# Design review: a minibinder for RusA-like resolvase

The target is a RusA-like resolvase.

Target sequence: MEHLLTVPMPRPPMSANDQRRMHWAAQAKAKKQVGEAVTKLARQAGLSDLGPSVVSVTWYAPDKRRRDTDSLGPFLKAALDGLVQAGVWPDDHSDYVVETRMAINKLQVRNPRIEIKVIETDARSELA

Starting binder sequence: ELFDPVAFFKAWWDIYEASREYRRYYGSDYEEDDDDDGDYTDEDYNRWYKWAKELQQQMKKQQ

The two are predicted to dock like this:
Amino acid sequence: MEHLLTVPMPRPPMSANDQRRMHWAAQAKAKKQVGEAVTKLARQAGLSDLGPSVVSVTWYAPDKRRRDTDSLGPFLKAALDGLVQAGVWPDDHSDYVVETRMAINKLQVRNPRIEIKVIETDARSELA
Amino acid sequence: ELFDPVAFFKAWWDIYEASREYRRYYGSDYEEDDDDDGDYTDEDYNRWYKWAKELQQQMKKQQ
Repeated sequence: MEHLLTVPMPRPPMSANDQRRMHWAAQAKAKKQVGEAVTKLARQAGLSDLGPSVVSVTWYAPDKRRRDTDSLGPFLKAALDGLVQAGVWPDDHSDYVVETRMAINKLQVRNPRIEIKVIETDARSELA
Repeated sequence: ELFDPVAFFKAWWDIYEASREYRRYYGSDYEEDDDDDGDYTDEDYNRWYKWAKELQQQMKKQQ
């Protein structure tokens, strides 16, 4: 089962590189913004009490500039916290979030956004 | 409570502007451009604000 949440922002409010260059208060505000938005989007989509899942974040970038995909790390962490806060899982440790993925897509620069896919792996419980 | 994409976009822009003003007052010590998009313009803001408004209207229609 795959669920899609779309965060309508042109870029993450704080990349991994930004975090080293931002005032502490701005860092906290950026993390809170992502977490609260994801919590609202998940609740609005009716996501709760999912099984073990893969979480995949894809940033549709607003240009074709070279970027490291792990620049999405802070966004992903805040997004997971928001999903937990929404009640998707009791916690985001590896029993519930079994894999995370980060990707950057530069082929849709006129529609920048960040998509979060939550892929419930009920069939993957058979992979023991 | 429904997600409000216009309020969300404005808050995002406020965070961006605060970071930009910080760099202006203290100068940029880094020339790393992996994630550095440069300064966004008023035209970028207006374009993205329109998109947020369209999304807000779409979400209200589905209520």

All structures here are computed, and the effects on binding are predictions that no experiment has checked.

## The binder's central loop and helix 1

Trial 1 makes the edit p.Asp34Tyr in the binder's central loop. If it is tested, it should come out level with the parent, meaning the best design so far, here the starting sequence. An aromatic ring replaces a short acidic side chain, but neither version has a reliable placement on the target, so there are no contacts to compare. Asp34 stays.

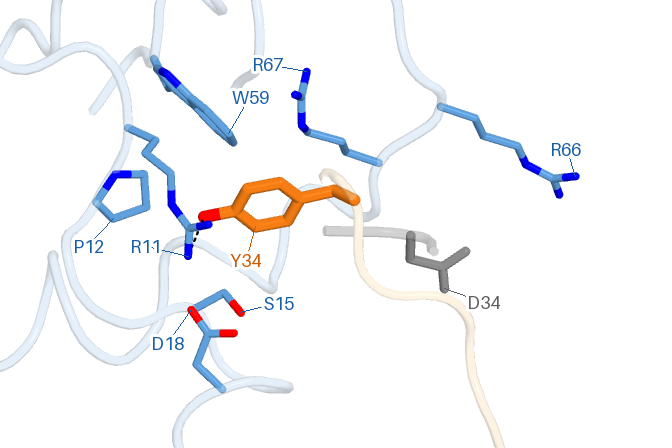
The edit p.Asp34Tyr, with the old side chain in gray, the new one in orange and target residues, including Arg11, Trp59 and Arg67, in blue. Dashes in these pictures mark polar contacts in a single prediction; the text counts only contacts that most of the models share.

In trial 2, p.Ala11Ser leaves the modeled binder no more or less sticky toward the target. The serine adds a hydroxyl to helix 1 and just grazes the target's Gln33, apparently too little to anchor a binder whose placement starts out uncertain. The edit is dropped.

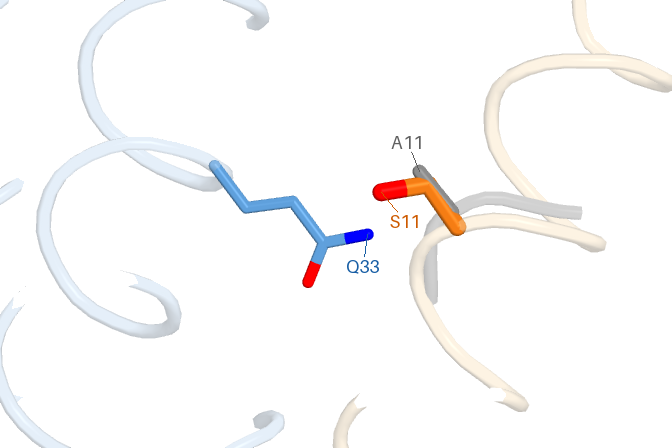
The edit p.Ala11Ser, shown with target Gln33.

Trial 3's variant, p.Glu32Asp, has a predicted affinity similar to the parent's. This loop side chain becomes shorter while keeping its negative charge, and the binder's position on the target remains unresolved. The parent is unchanged.

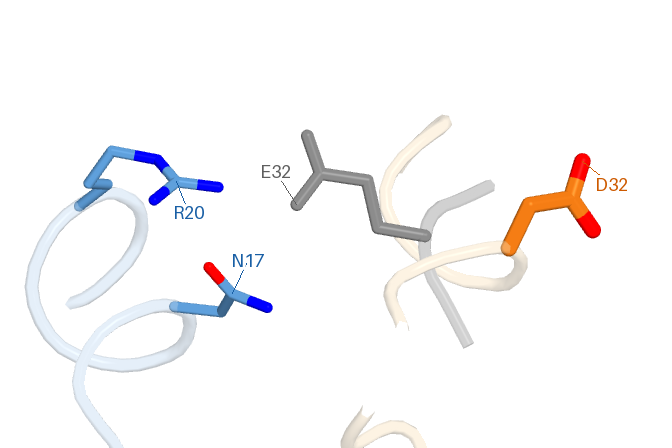
The edit p.Glu32Asp, shown with target Asn17 and Arg20.

If p.Glu32Leu, trial 4, is tested, it should finish even with the parent. Leucine exchanges the charge for a hydrophobic surface, yet no dependable binding mode emerges. Neither replacement helps in this background, and the binder keeps Glu32.

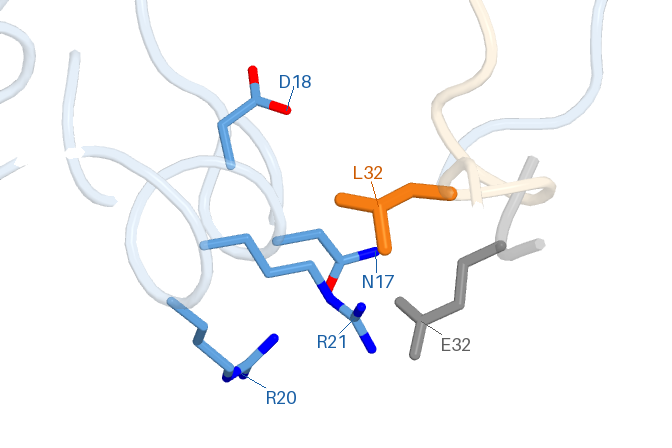
The edit p.Glu32Leu, shown with target Asn17, Asp18, Arg20 and Arg21.

In trial 5, p.Phe8Leu makes no real difference to the binder's predicted stickiness. A smaller, branched side chain replaces a ring on helix 1. With the docking uncertain both before and after, the result says little about what this position needs. Phe8 is retained.

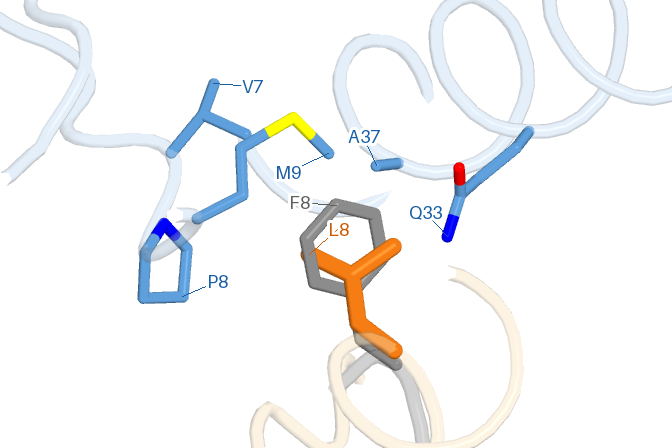
The edit p.Phe8Leu, shown with target Val7, Pro8, Met9, Gln33 and Ala37.

Trial 6's variant, p.Ile15Trp, has a far higher predicted affinity than the parent. The binder now takes up a well-defined position, with the tryptophan on helix 1 lying against the target's Met22 and Ala30 and hydrogen bonding to the backbone of target Ala26. Small alanines leave room for a broad ring to approach a helix, and the indole NH supplies a donor that the isoleucine side chain lacks. That combination plausibly anchors the binder. This design becomes the parent.

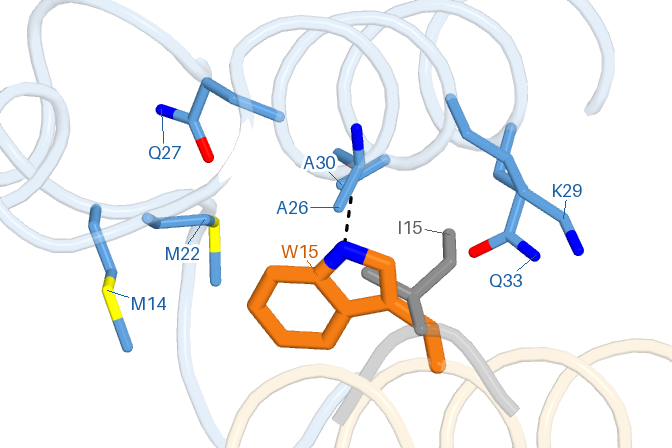
The edit p.Ile15Trp, shown with target residues including Met22, Ala26 and Ala30.

## Around the target's Arg110, Gln44, Arg11 and Gln33

Trial 7 places p.Arg47Tyr on the binder's helix 2. If tested, it should come out behind the parent. The arginine has no lasting contact with the target, whereas the tyrosine rests on target Arg110 and hydrogen bonds to it, and binder Tyr16 also picks up target Arg11. These gains do not explain the setback, and they show that added contacts need not improve a design. Arg47 stays.

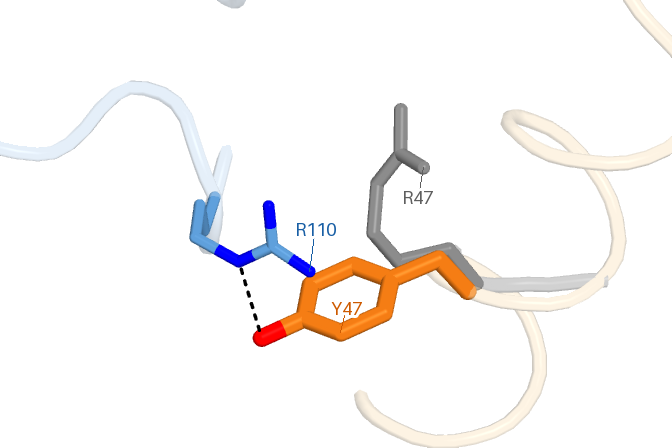
The edit p.Arg47Tyr, shown with target Arg110.

In trial 8, p.Leu2Glu renders the modeled binder about as sticky as the parent. Near the binder's N-terminus, leucine leans on the target's Gln44, while glutamate only brushes target Lys40 and Gln44. No salt bridge forms with the lysine, and the leucine's packing seems to contribute little. The edit is not kept.

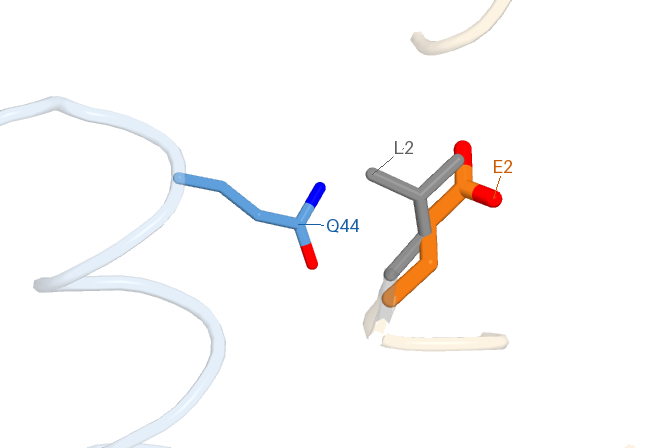
The edit p.Leu2Glu, shown with target Gln44.

Trial 9's variant, p.Asp37Pro, has a computed affinity close to the parent's. Both aspartate and proline sit against the target's Arg11 from the central loop. A close approach between the like charges of binder Arg23 and target Arg11 disappears, but any relief from repulsion brings no clear net benefit. The binder keeps Asp37.

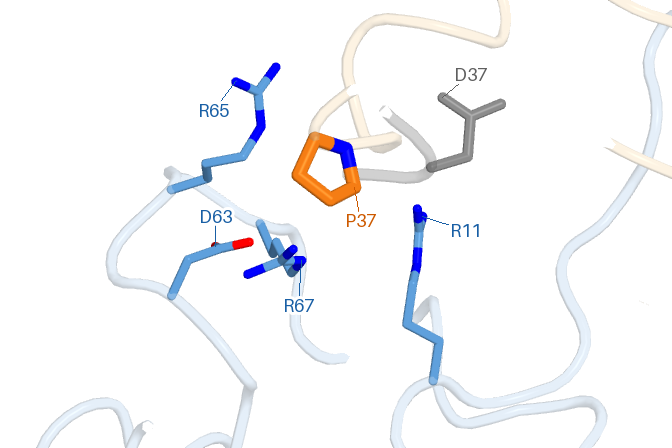
The edit p.Asp37Pro, with the old binder laid onto the new pose, shown with target Arg11, Asp63, Arg65 and Arg67.

Trial 10 repeats p.Ala11Ser, now in the binder carrying Trp15. If tested, it should come out level with the parent. Alanine already hydrogen bonds to the target's Gln33 through its backbone, and serine bonds to the same partner. Elsewhere, binder Trp51 gains a hydrogen bond to the backbone of target Pro112. Such bonds compete with water, which may be why they add so little. Ala11 remains.

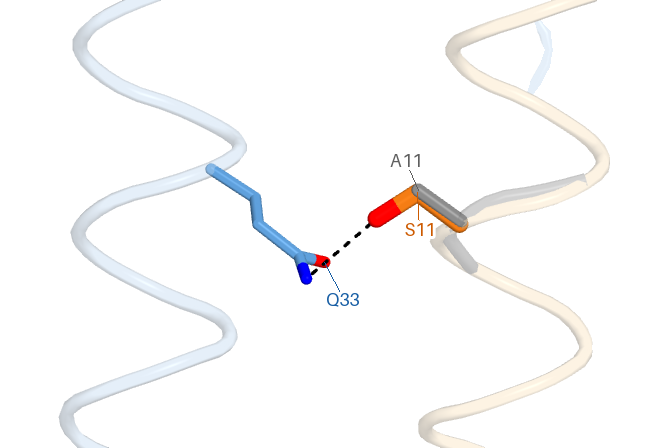
The edit p.Ala11Ser, shown with target Gln33.

## The binder's central and N-terminal loops

In trial 11, p.Tyr30Trp leaves the binder's expected stickiness essentially unchanged. The loop tyrosine lies against the target's Arg21, but the larger tryptophan finds no consistent partner. Meanwhile binder Tyr40 gains contact with target Pro62, and binder Trp15 loses contact with target Met22. These shifts may cancel, or each may be minor. The parent stands.

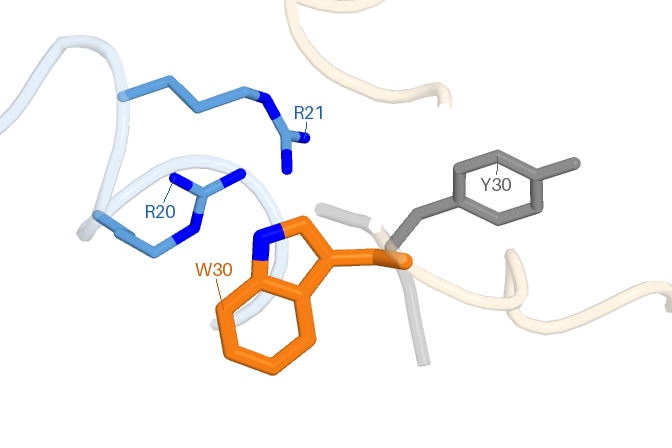
The edit p.Tyr30Trp, shown with target Arg20 and Arg21.

Trial 12's variant, p.Phe3Ile, has a far lower predicted affinity than the parent. In the N-terminal loop, the binder's Phe3 nestles among target Pro8, Ala37, Lys40 and Leu41, while its backbone hydrogen bonds to target Gln44. With isoleucine, the whole binder loses its reliable placement. Hydrophobicity alone seems insufficient: a shorter side chain branched next to the backbone probably cannot cover this patch as the ring does. Phe3 stays.

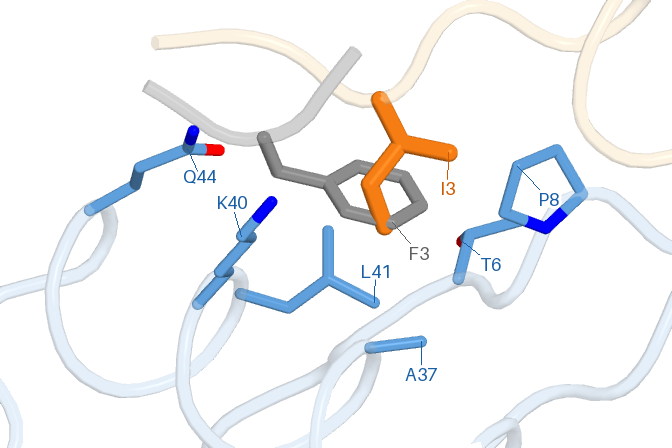
The edit p.Phe3Ile, shown with target residues including Pro8, Ala37, Lys40, Leu41 and Gln44.

If p.Glu31Arg, trial 13, is tested, it should roughly match the parent. The glutamate in the central loop only skims the target's Arg21, and the arginine makes no persistent contact. Tolerance of a full charge reversal suggests that this position contributes little to the interface. The edit is set aside.

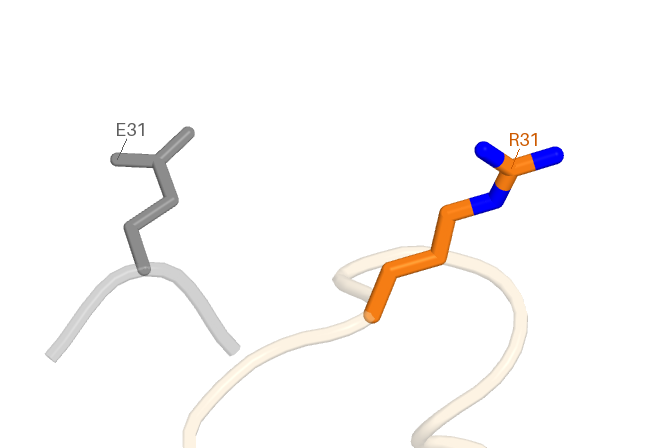
The edit p.Glu31Arg, with the old binder laid onto the new pose and no target residue close enough to draw.

## The binder's two helices

In trial 14, p.Trp51Asn renders the modeled binder far stickier toward the target. On helix 2, the tryptophan presses against target Asn111 and Arg113. Asparagine still touches Asn111, but also hydrogen bonds to it and to the backbone of target Arg110. Binder Arg47 now meets target Arg110 and binder Leu55 meets target Thr6, while binder Trp12 loses target Arg11. A compact amide seems to suit the polar groups of this target loop, and shedding bulk may let helix 2 seat more closely. The edit joins Trp15 in the new parent.

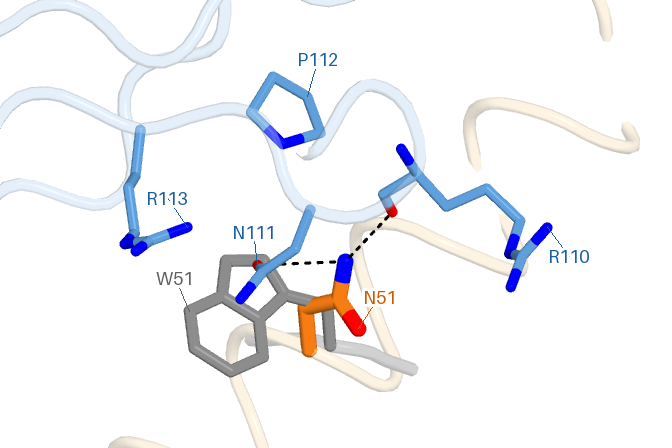
The edit p.Trp51Asn, shown with target Arg110, Asn111, Pro112 and Arg113.

Trial 15's variant, p.Ser19Gln, has a predicted affinity much like the parent's. The serine, a turn along helix 1 from binder Trp15, has no regular target partner. The longer glutamine reaches the target's Met22 and Ala26, but probably too lightly to matter. The binder keeps Ser19.

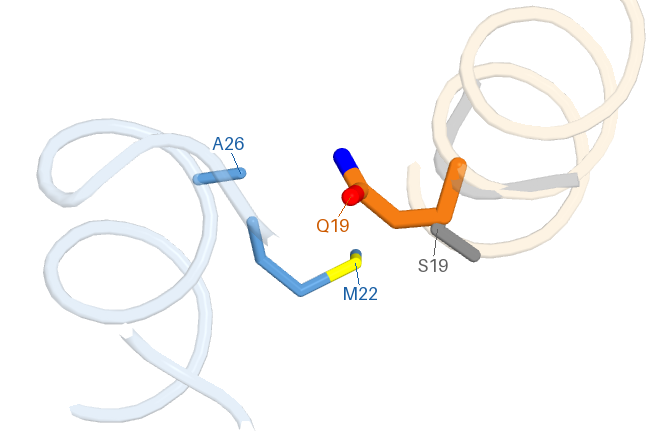
The edit p.Ser19Gln, shown with target Met22 and Ala26.

If p.Lys53Gln, trial 16, is tested, it should come out even with the parent. Neither side chain at this helix 2 position holds a contact with the target, so removing the positive charge presumably leaves the interface undisturbed. Lys53 is retained.

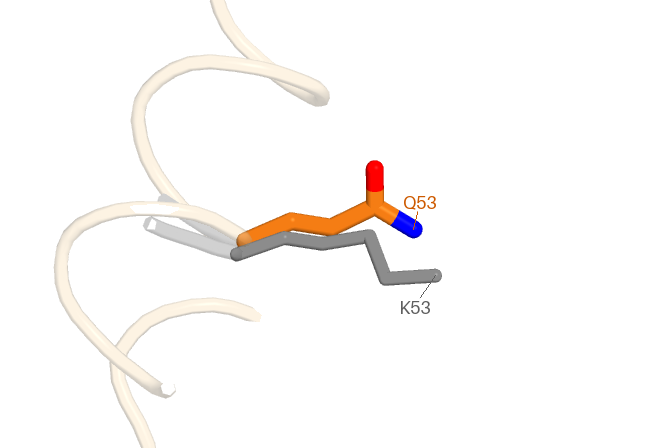
The edit p.Lys53Gln, with no target residue close enough to draw.

In trial 17, p.Phe8Trp makes the binder neither more nor less sticky in the prediction. From helix 1, both rings cover the target's Val7, Pro8, Met9, Gln33 and Ala37, and tryptophan adds a hydrogen bond to the Gln33 backbone. Binder Pro5 gains contact with target Pro8, the backbone of binder Ala11 bonds to target Gln33, and binder Trp15 shifts its packing from target Ala26 to Lys29. Phenylalanine appears to serve this site well enough already, and it stays.

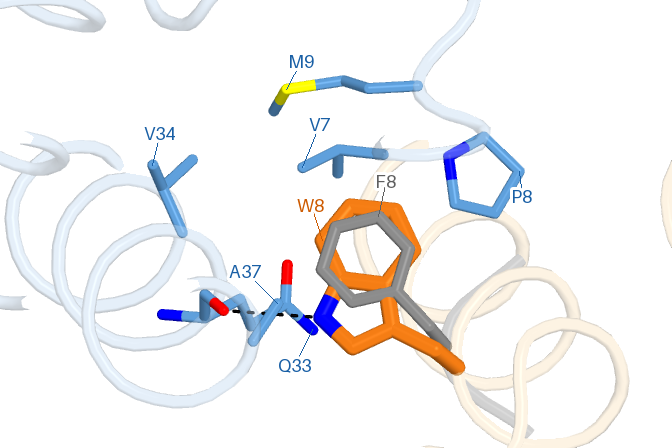
The edit p.Phe8Trp, shown with target Val7, Pro8, Met9, Gln33, Val34 and Ala37.

## The binder's N-terminus and the target's Gln44

Trial 18's variant, p.Leu2Pro, has a computed affinity similar to the parent's. Leucine's packing against target Gln44 gives way to glancing contact with target Lys40 and Gln44, and the backbone of binder Asp35 gains a hydrogen bond to target Arg65. Together with the glutamate result, this suggests that position 2 accepts quite different side chains. The parent keeps Leu2.

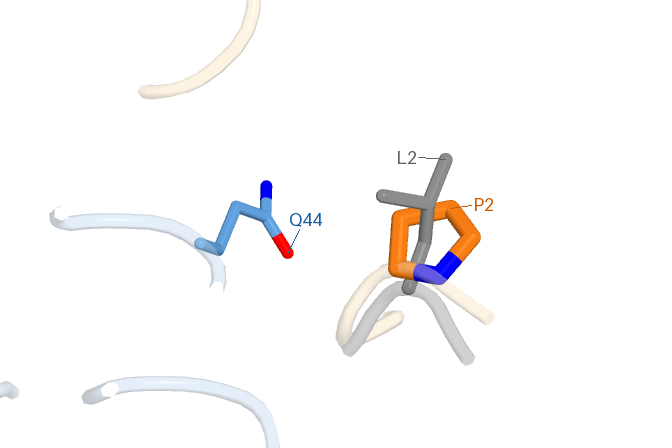
The edit p.Leu2Pro, shown with target Gln44.

If p.Phe3His, trial 19, is tested, it should come out far behind the parent. Phenylalanine fits against target Pro8, Ala37, Lys40 and Leu41, whereas the histidine variant has no trustworthy docking. Histidine keeps a flat aromatic ring, but a smaller and more polar one that likely suits this mostly nonpolar patch poorly. Read alongside isoleucine, it suggests that the site needs both the shape and the hydrophobicity of phenylalanine. The edit is dropped.

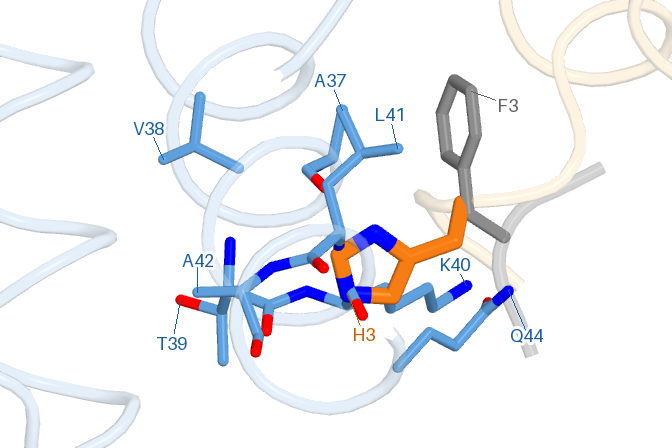
The edit p.Phe3His, with the variant laid onto the parent's pose, shown with target residues including Ala37, Lys40, Leu41 and Gln44.

## The whole interface

The best design carries p.Ile15Trp and p.Trp51Asn. It is predicted to bind far better than the starting design, and its interface is modeled with confidence.

Final binder sequence: ELFDPVAFFKAWWDWYEASREYRRYYGSDYEEDDDDDGDYTDEDYNRWYKNAKELQQQMKKQQ

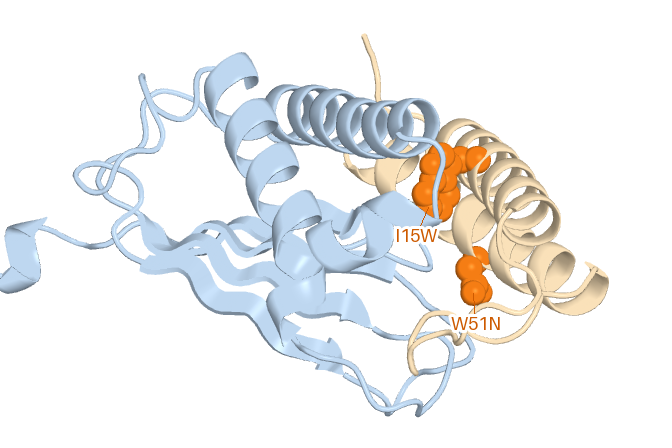
The final complex, with the target in pale blue, the binder in pale orange and the side chains from p.Ile15Trp and p.Trp51Asn as orange spheres.

Several binder residues contact the target in this model without having been edited, so their importance is unknown. Binder Phe9 and Trp12 lie on target Pro10, with Trp12 also reaching target Met9. Binder Tyr22 meets target Met22 and His23, and binder Trp48 contacts target Pro10, Pro62 and Pro112. The central loop engages target Arg11 through the backbone of binder Asp35, a salt bridge from Asp36 and packing from Tyr40. Binder Asp37 forms a salt bridge with target Arg65, although proline is tolerated at that position in an earlier parent.

The predictions favor three binder side chains most clearly. Position 3 wants phenylalanine, a hydrophobic ring for the patch formed by target Pro8, Ala37, Lys40 and Leu41. Position 15 wants tryptophan, broad enough to cover target Ala26 and Ala30 and able to hydrogen bond to the backbone there. Position 51 wants a small polar residue, asparagine, to bond with target Arg110 and Asn111. Binder position 8 also sits in the interface, where phenylalanine and tryptophan serve about equally, while the edits tried at positions 2, 19, 30, 31 and 53 change little. The predictions argue against isoleucine or histidine at position 3, against returning to isoleucine at 15 or bulky tryptophan at 51, and against tyrosine at 47, though that edit is assessed only alongside binder Trp51.